# Reshaping a minibinder against a Streptomyces SMI1/KNR4 family protein

The binder covered a largely acidic surface of loops and helices on its target, an SMI1/KNR4 family protein from an unclassified Streptomyces. Valine, proline, methionine and tryptophan offered nonpolar footholds among the charges.

Target sequence: MSANGSGDGVRAGGEPFVVGGLPVPPELAGLIRAGKWVPPAADVLRRIFDDEPVQPCFYSESVLVRENRDWHTETDPVWLGDPADERNEGIVPERSLSIADLGPDMPVMLDYRESLTAPRVLYMNDTVWVQVAANVGQFIDLLYPDGIS

Starting 67-residue minibinder: MKKLSPRRLQKYEDAFNSLKKKYPGKIITPEAEAKFRELMAQAPIIMAPEQSKKLRKVLKAMIKSRR

Predicted starting complex, target first:
Amino acid sequence: MSANGSGDGVRAGGEPFVVGGLPVPPELAGLIRAGKWVPPAADVLRRIFDDEPVQPCFYSESVLVRENRDWHTETDPVWLGDPADERNEGIVPERSLSIADLGPDMPVMLDYRESLTAPRVLYMNDTVWVQVAANVGQFIDLLYPDGIS
Amino acid sequence: MKKLSPRRLQKYEDAFNSLKKKYPGKIITPEAEAKFRELMAQAPIIMAPEQSKKLRKVLKAMIKSRR
């Protein structure tokens, strides 16, 4: 049977949070469900991404489900890059989840190609997908160096 | 090759309008608005990565002028 219907996410209350067949790391899922997955100050974002945040949005549970439904239909190689091209690292939509956007169409992605449980964090900077963190825990530490309020 | 979809174009429109509302009159010059509108009108002509890069450049310049 096809694994359809998984695009609406996972039930709340400690259940695994799965979108498009990909598990949202528990630490991130906890922040999203607690309403604490929010953009830090613009200076922090500039330091992490080496880019200007325009209208940053860190996705709520419903936005994450909706945005990834659209993202998983992306097929244009111009948007995806080429994983074999070291200068223009690519991304694979069905093995990734968009979790934030620096705005308006500058997404931050979890990339699951190497690990289902410890996806790395990628960002498209000027047509090239670059790694900004080796995993979600490191990314959260970069975002909130003084801790989560 | 793809053009920016209406959904993606709407994201740029919403971002621009949000910046106008947040910074009325001071950071959005007639020139910046005209350039943004010119780029939005080019949706059927230029490829999506080129158009999105140009649109982002205008929006980033508007924000940087306030720092």

All structures and binding outcomes here were computed, not measured. The binder engaged mainly through helices 1 and 3, and each round modified the best design so far. Residues belong to the binder unless labelled as the target's.

## Round 1: N17R+K53R+I63V

On helix 3, Lys53 paired with target Asp126 and Ile63 rested against target Val54; Asn17, on helix 1, had no steady partner. The binder carrying these substitutions was predicted to outperform the starting design and was kept.

Arg53 touched target Asp126 without the salt bridge, Val63 fitted against target Glu52 and Val54, and Tyr12 gained a hydrogen bond to target Asp105. The smaller valine may have seated better, though its effect was not isolated.

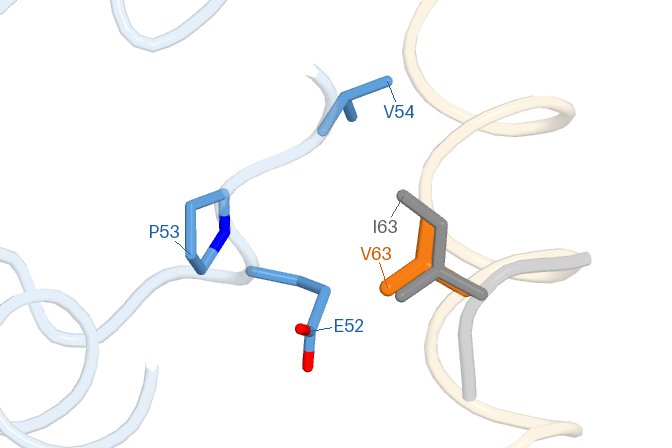
I63V, with the old side chain gray, the new orange, and target Glu52, Pro53 and Val54 blue. These views use one predicted model apiece and draw its polar contacts as dashes; only those that persist from model to model count as bonds in the text.

## Round 2: M47P+P49K

Loop residue Met47 made no lasting contact, while Pro49, on helix 3, lay against target Val78 and Trp79. Modelled with the target, the variant was seemingly a stronger binder and was carried forward.

Lys49 reached target Val78 and Thr127, and its charge may have suited the acidic surroundings. Pro47, still unengaged, perhaps stiffened the loop.

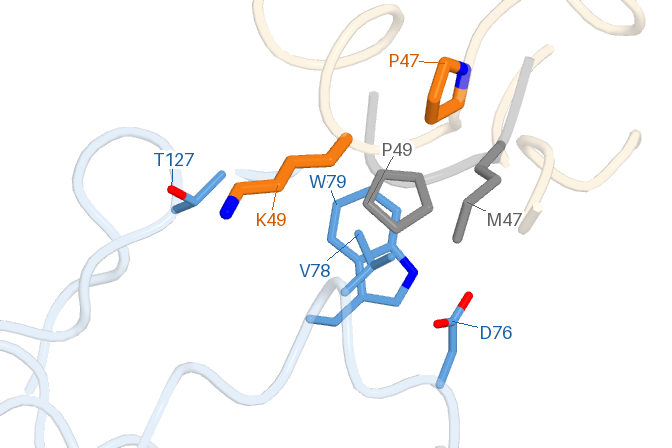
M47P+P49K beside target Asp76, Val78, Trp79 and Thr127.

## Round 3: R7K+V63K

Arg7, on helix 1, formed salt bridges with target Glu67 and Asp70; Val63 touched target Glu52 and Val54. With these substitutions applied, predicted binding was reduced.

Lys7 held neither bridge, suggesting that arginine's reach mattered beyond its charge. Lys63 paired with target Glu52 but left Val54 and approached the target's like-charged Arg46.

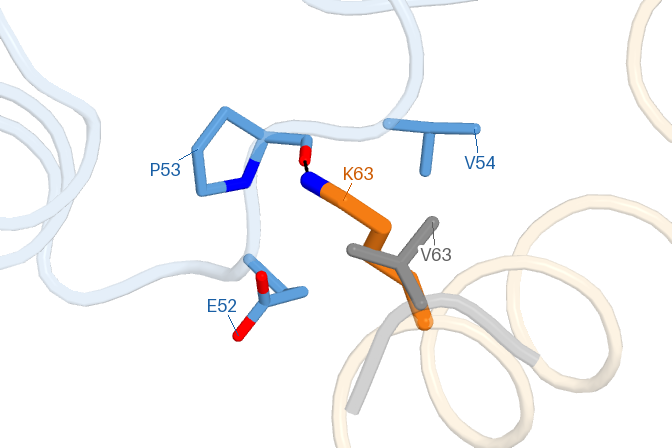
V63K beside target Glu52, Pro53 and Val54.

## Round 4: R8V+L19S+K49Y

On helix 1, Arg8 bridged target Glu74 and Asp105 and leaned on target Trp79, while Leu19 grazed target Val54 and Gln55. Lys49 met target Val78 and Thr127. Following these substitutions, the target was expected to be bound far worse.

No reliable arrangement of the complex emerged, so new contacts could not be read. Losing Arg8's salt bridges was a plausible cause.

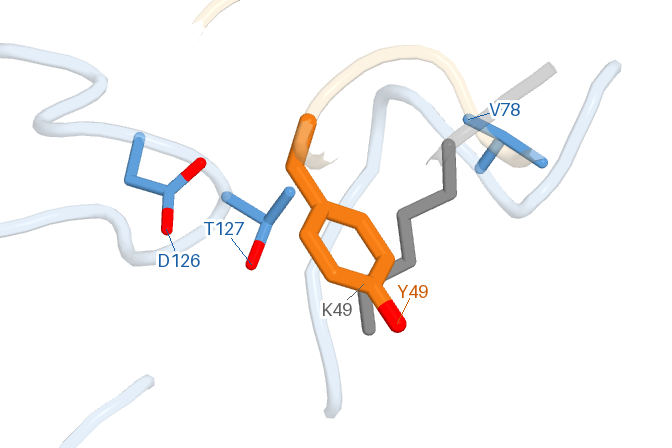
K49Y, overlaid on the earlier design's pose, beside target Val78, Asp126 and Thr127.

## Round 5: K2R+K49I+R56Y

Loop residue Lys2 touched target Asp76, and Lys49 target Val78 and Thr127. Arg56, on helix 3, lay across target Asp105 and Met106 and bonded to target Asp126. Bearing these substitutions, the binder was predicted to bind far less strongly.

Arg2 kept its contact and Ile49 added target Trp79. Tyr56 met target Val54 and Met106 but left both aspartates, probably a costly loss of charge pairing.

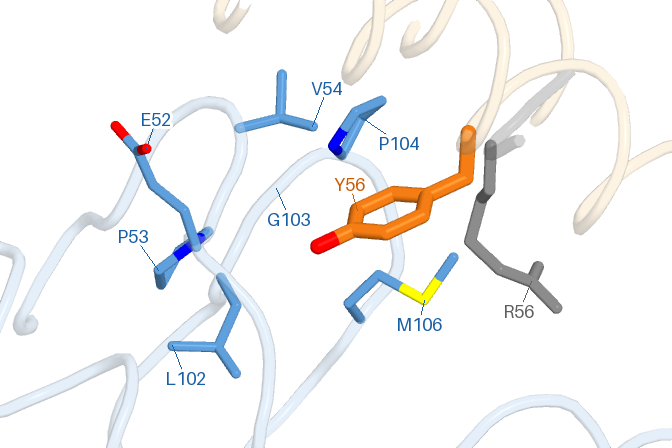
R56Y beside target Val54, Pro104 and Met106.

## Round 6: S18A+I27P+T29L

Ser18, on helix 1, hydrogen-bonded to target Gln55; loop residues Ile27 and Thr29 had no steady partners. Introducing these substitutions raised predicted binding, and they were kept.

Ala18 only brushed target Gln55 and the loop residues stayed unengaged, so contacts did not explain the gain. The binder's own fold may have benefited.

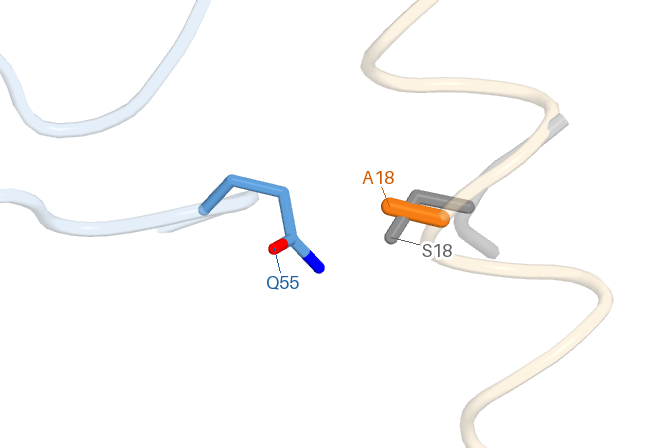
S18A beside target Gln55.

## Round 7: K2H+S52L+R53Q

Lys2 touched target Asp76. On helix 3, Ser52 met target Trp79 and hydrogen-bonded to target Asp105, while Arg53 by now paired with target Asp126. This binder was predicted to underperform the best design so far.

His2 shifted to target Pro77, Leu52 lost the hydrogen bond, and Gln53 hydrogen-bonded to target Asp126 and Thr127. Neutral contacts apparently could not replace the salt bridges lost at position 53 and Arg56.

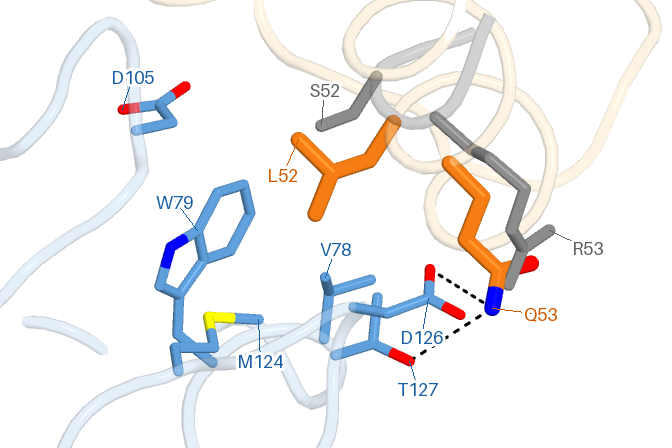
S52L+R53Q beside target Trp79, Asp105, Asp126 and Thr127.

## Round 8: E38K+S52G

Glu38, on helix 2, lay outside the interface; Ser52 engaged target Trp79 and Asp105. The modelled variant was seemingly a weaker binder.

Neither new residue held the target, and Lys11 lost its bridge to target Glu67. Glycine removed serine's hydroxyl and may also have loosened the helix.

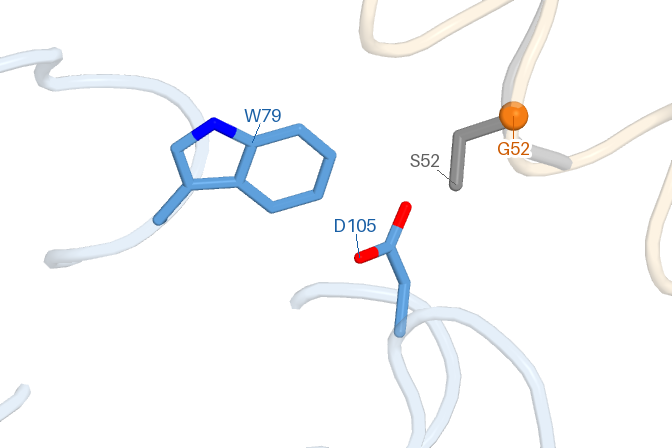
S52G beside target Trp79 and Asp105.

## Round 9: L19D+A48I+K49R

Leu19 skimmed target Val54 and Gln55. On helix 3, Ala48 grazed target Trp79 and Lys49 met target Val78 and Thr127. With these substitutions, computed binding fell.

Ile48 settled against target Val78 and Trp79, and Arg49 bridged to target Asp126, but Ser52 and Arg56 lost contacts with target Asp105. Those losses, or Asp19's negative charge near an acidic surface, may have outweighed the gains.

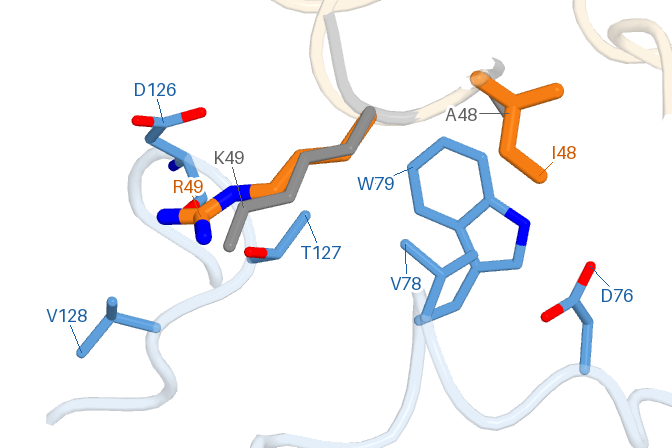
A48I+K49R beside target Val78, Trp79, Asp126 and Thr127.

## Round 10: R8Q+R53K+K64R

Arg8 engaged target Glu74, Trp79 and Asp105, Arg53 paired with target Asp126, and Lys64, on helix 3, touched target Glu52. Following these substitutions, the target was predicted to be bound less well.

Lys53 preserved its bridge and Arg64 added one to target Glu52. Neutral Gln8 held nothing steadily, making it the likeliest cause.

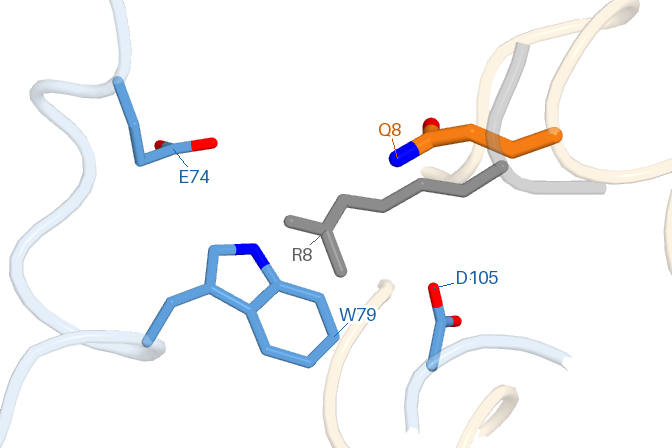
R8Q beside target Glu74, Trp79 and Asp105.

## Round 11: R17N+A18S+R66G

Ala18 brushed target Gln55; Arg17 and, on helix 3, Arg66 had no lasting partners. Bearing these substitutions, the binder showed about the same predicted strength and was not adopted.

Ser18 regained its hydrogen bond to target Gln55, perhaps offsetting the bonds that Ser52 and Arg53 lost to target Asp105 and Asp126.

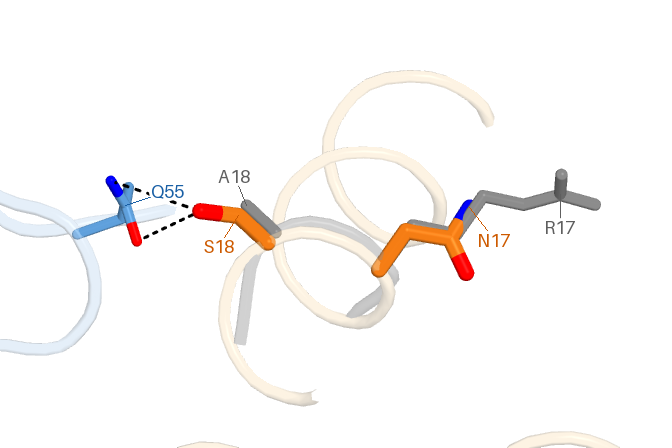
R17N+A18S beside target Gln55.

## Round 12: S5T+L19S

Loop residue Ser5 made no steady contact, and Leu19 grazed target Val54 and Gln55. Introducing the pair raised predicted binding, and both were kept.

Thr5 stayed unengaged and Ser19 skimmed target Gln55, while Lys11 settled onto target Pro104 and Ala18 onto target Gln55. A small, neutral residue at position 19 may have let helix 1 sit closer.

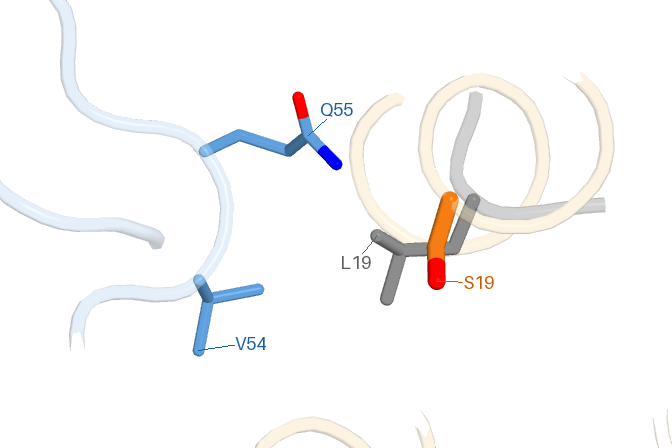
L19S beside target Val54 and Gln55.

## Round 13: S19L+K26S

Ser19 lightly touched target Gln55; loop residue Lys26 had no steady partner. The binder carrying this pair was expected to underperform the best design so far.

Leu19 grazed target Val54, and the recent packing by Lys11 and Ala18 disappeared. This supported a small residue at position 19, although K26S could have contributed.

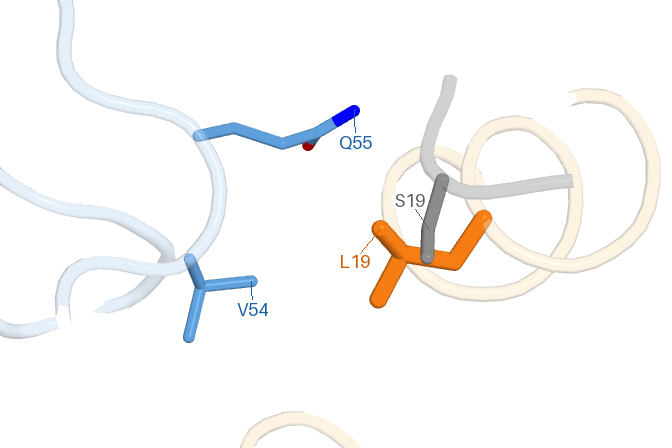
S19L beside target Val54 and Gln55.

## Round 14: R8M+A15I

Arg8 held target Glu74, Trp79 and Asp105, while Ala15, also on helix 1, sat against target Pro104. The modelled variant appeared a far weaker binder.

It could not be placed confidently on the target. Methionine cannot form salt bridges, and isoleucine may have crowded the target proline.

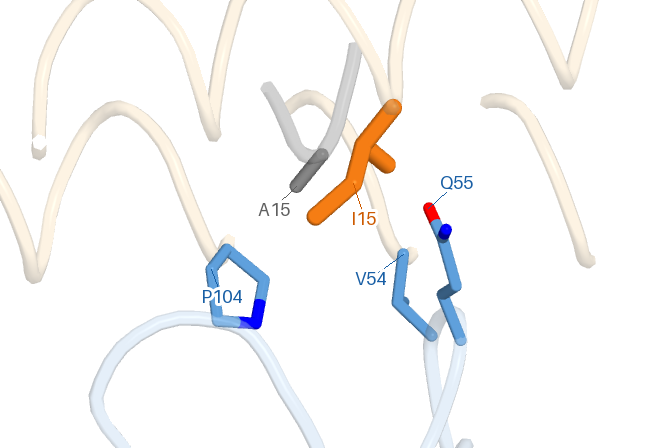
A15I beside target Val54, Gln55 and Pro104.

## Round 15: R8V+A48G

Arg8 bridged target Glu74 and Asp105 and rested on target Trp79, which Ala48 grazed. With these substitutions applied, predicted binding dropped sharply.

Val8 scarcely reached target Asp105, Gly48 held nothing, and Leu4, Arg7 and Lys11 lost packing. Arg8 therefore seemed to anchor this stretch, though it was never changed alone.

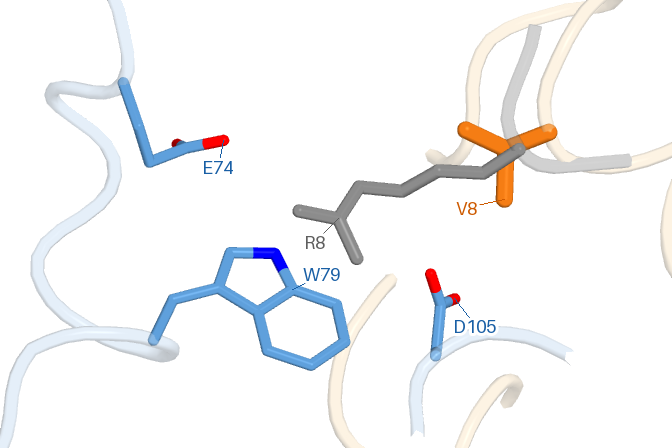
R8V beside target Glu74, Trp79 and Asp105.

## Round 16: K2R+A32L+K64R

Lys2 touched target Asp76, Lys64 now only brushed target Glu52, and Ala32, on helix 2, lay outside the interface. Following these substitutions, the target was predicted to be bound about as well, and they were not kept.

Arg2 retained its contact and Arg64 bridged to target Glu52. Such peripheral salt bridges may add little because water competes for the charges.

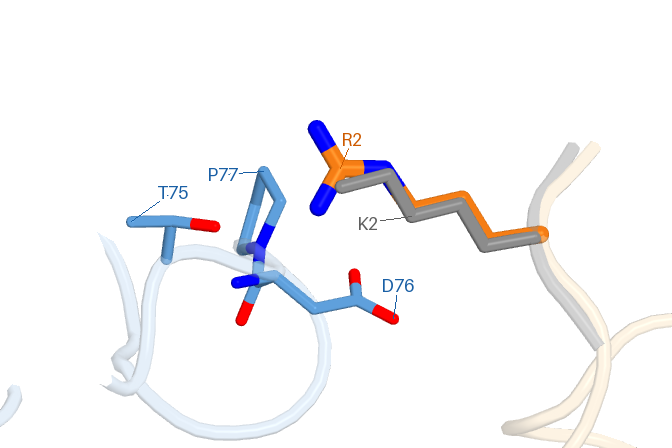
K2R beside target Thr75, Asp76 and Pro77.

## What this target wants from a binder

The best design overall came from round 12 and was predicted to bind far better than the start, with a confidently modelled interface. It carried S5T+N17R+S18A+L19S+I27P+T29L+M47P+P49K+K53R+I63V.

Final sequence: MKKLTPRRLQKYEDAFRASKKKYPGKPILPEAEAKFRELMAQAPIIPAKEQSRKLRKVLKAMVKSRR

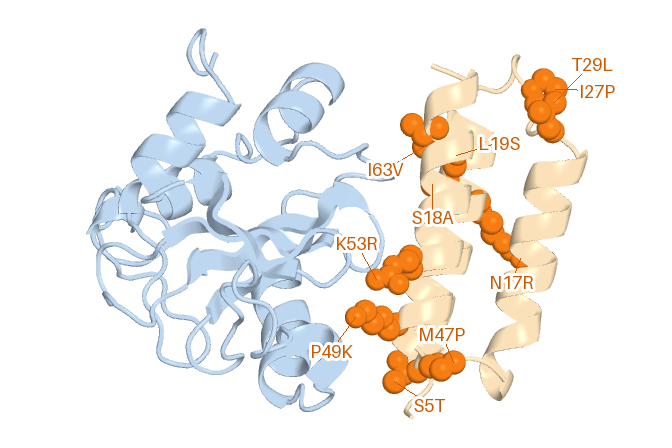
The final complex, with the target pale blue, the binder pale orange and side chains differing from the start as orange spheres.

The predictions favored well-placed positive charge: above all Arg8 between target Glu74 and Asp105, then Arg7 at target Glu67 and Asp70, and Arg53 and Arg56 at target Asp126. Lys11, Lys60 and Arg67 supplied further salt bridges.

They also favored close packing, with Leu4 on target Trp79, Lys49 on target Val78, Tyr12 and Ala15 on target Pro104, and Leu59 and Val63 on target Val54. Serine suited position 52, where it hydrogen-bonded to target Asp105, and position 19, probably by being small and neutral.

Substitutions always came in groups, so individual blame remained an inference. Still, the predictions argued against replacing Arg7, Arg8, Ser52 or Arg56, adding bulk at positions 15 or 19, and placing aspartate at 19 or lysine at 63.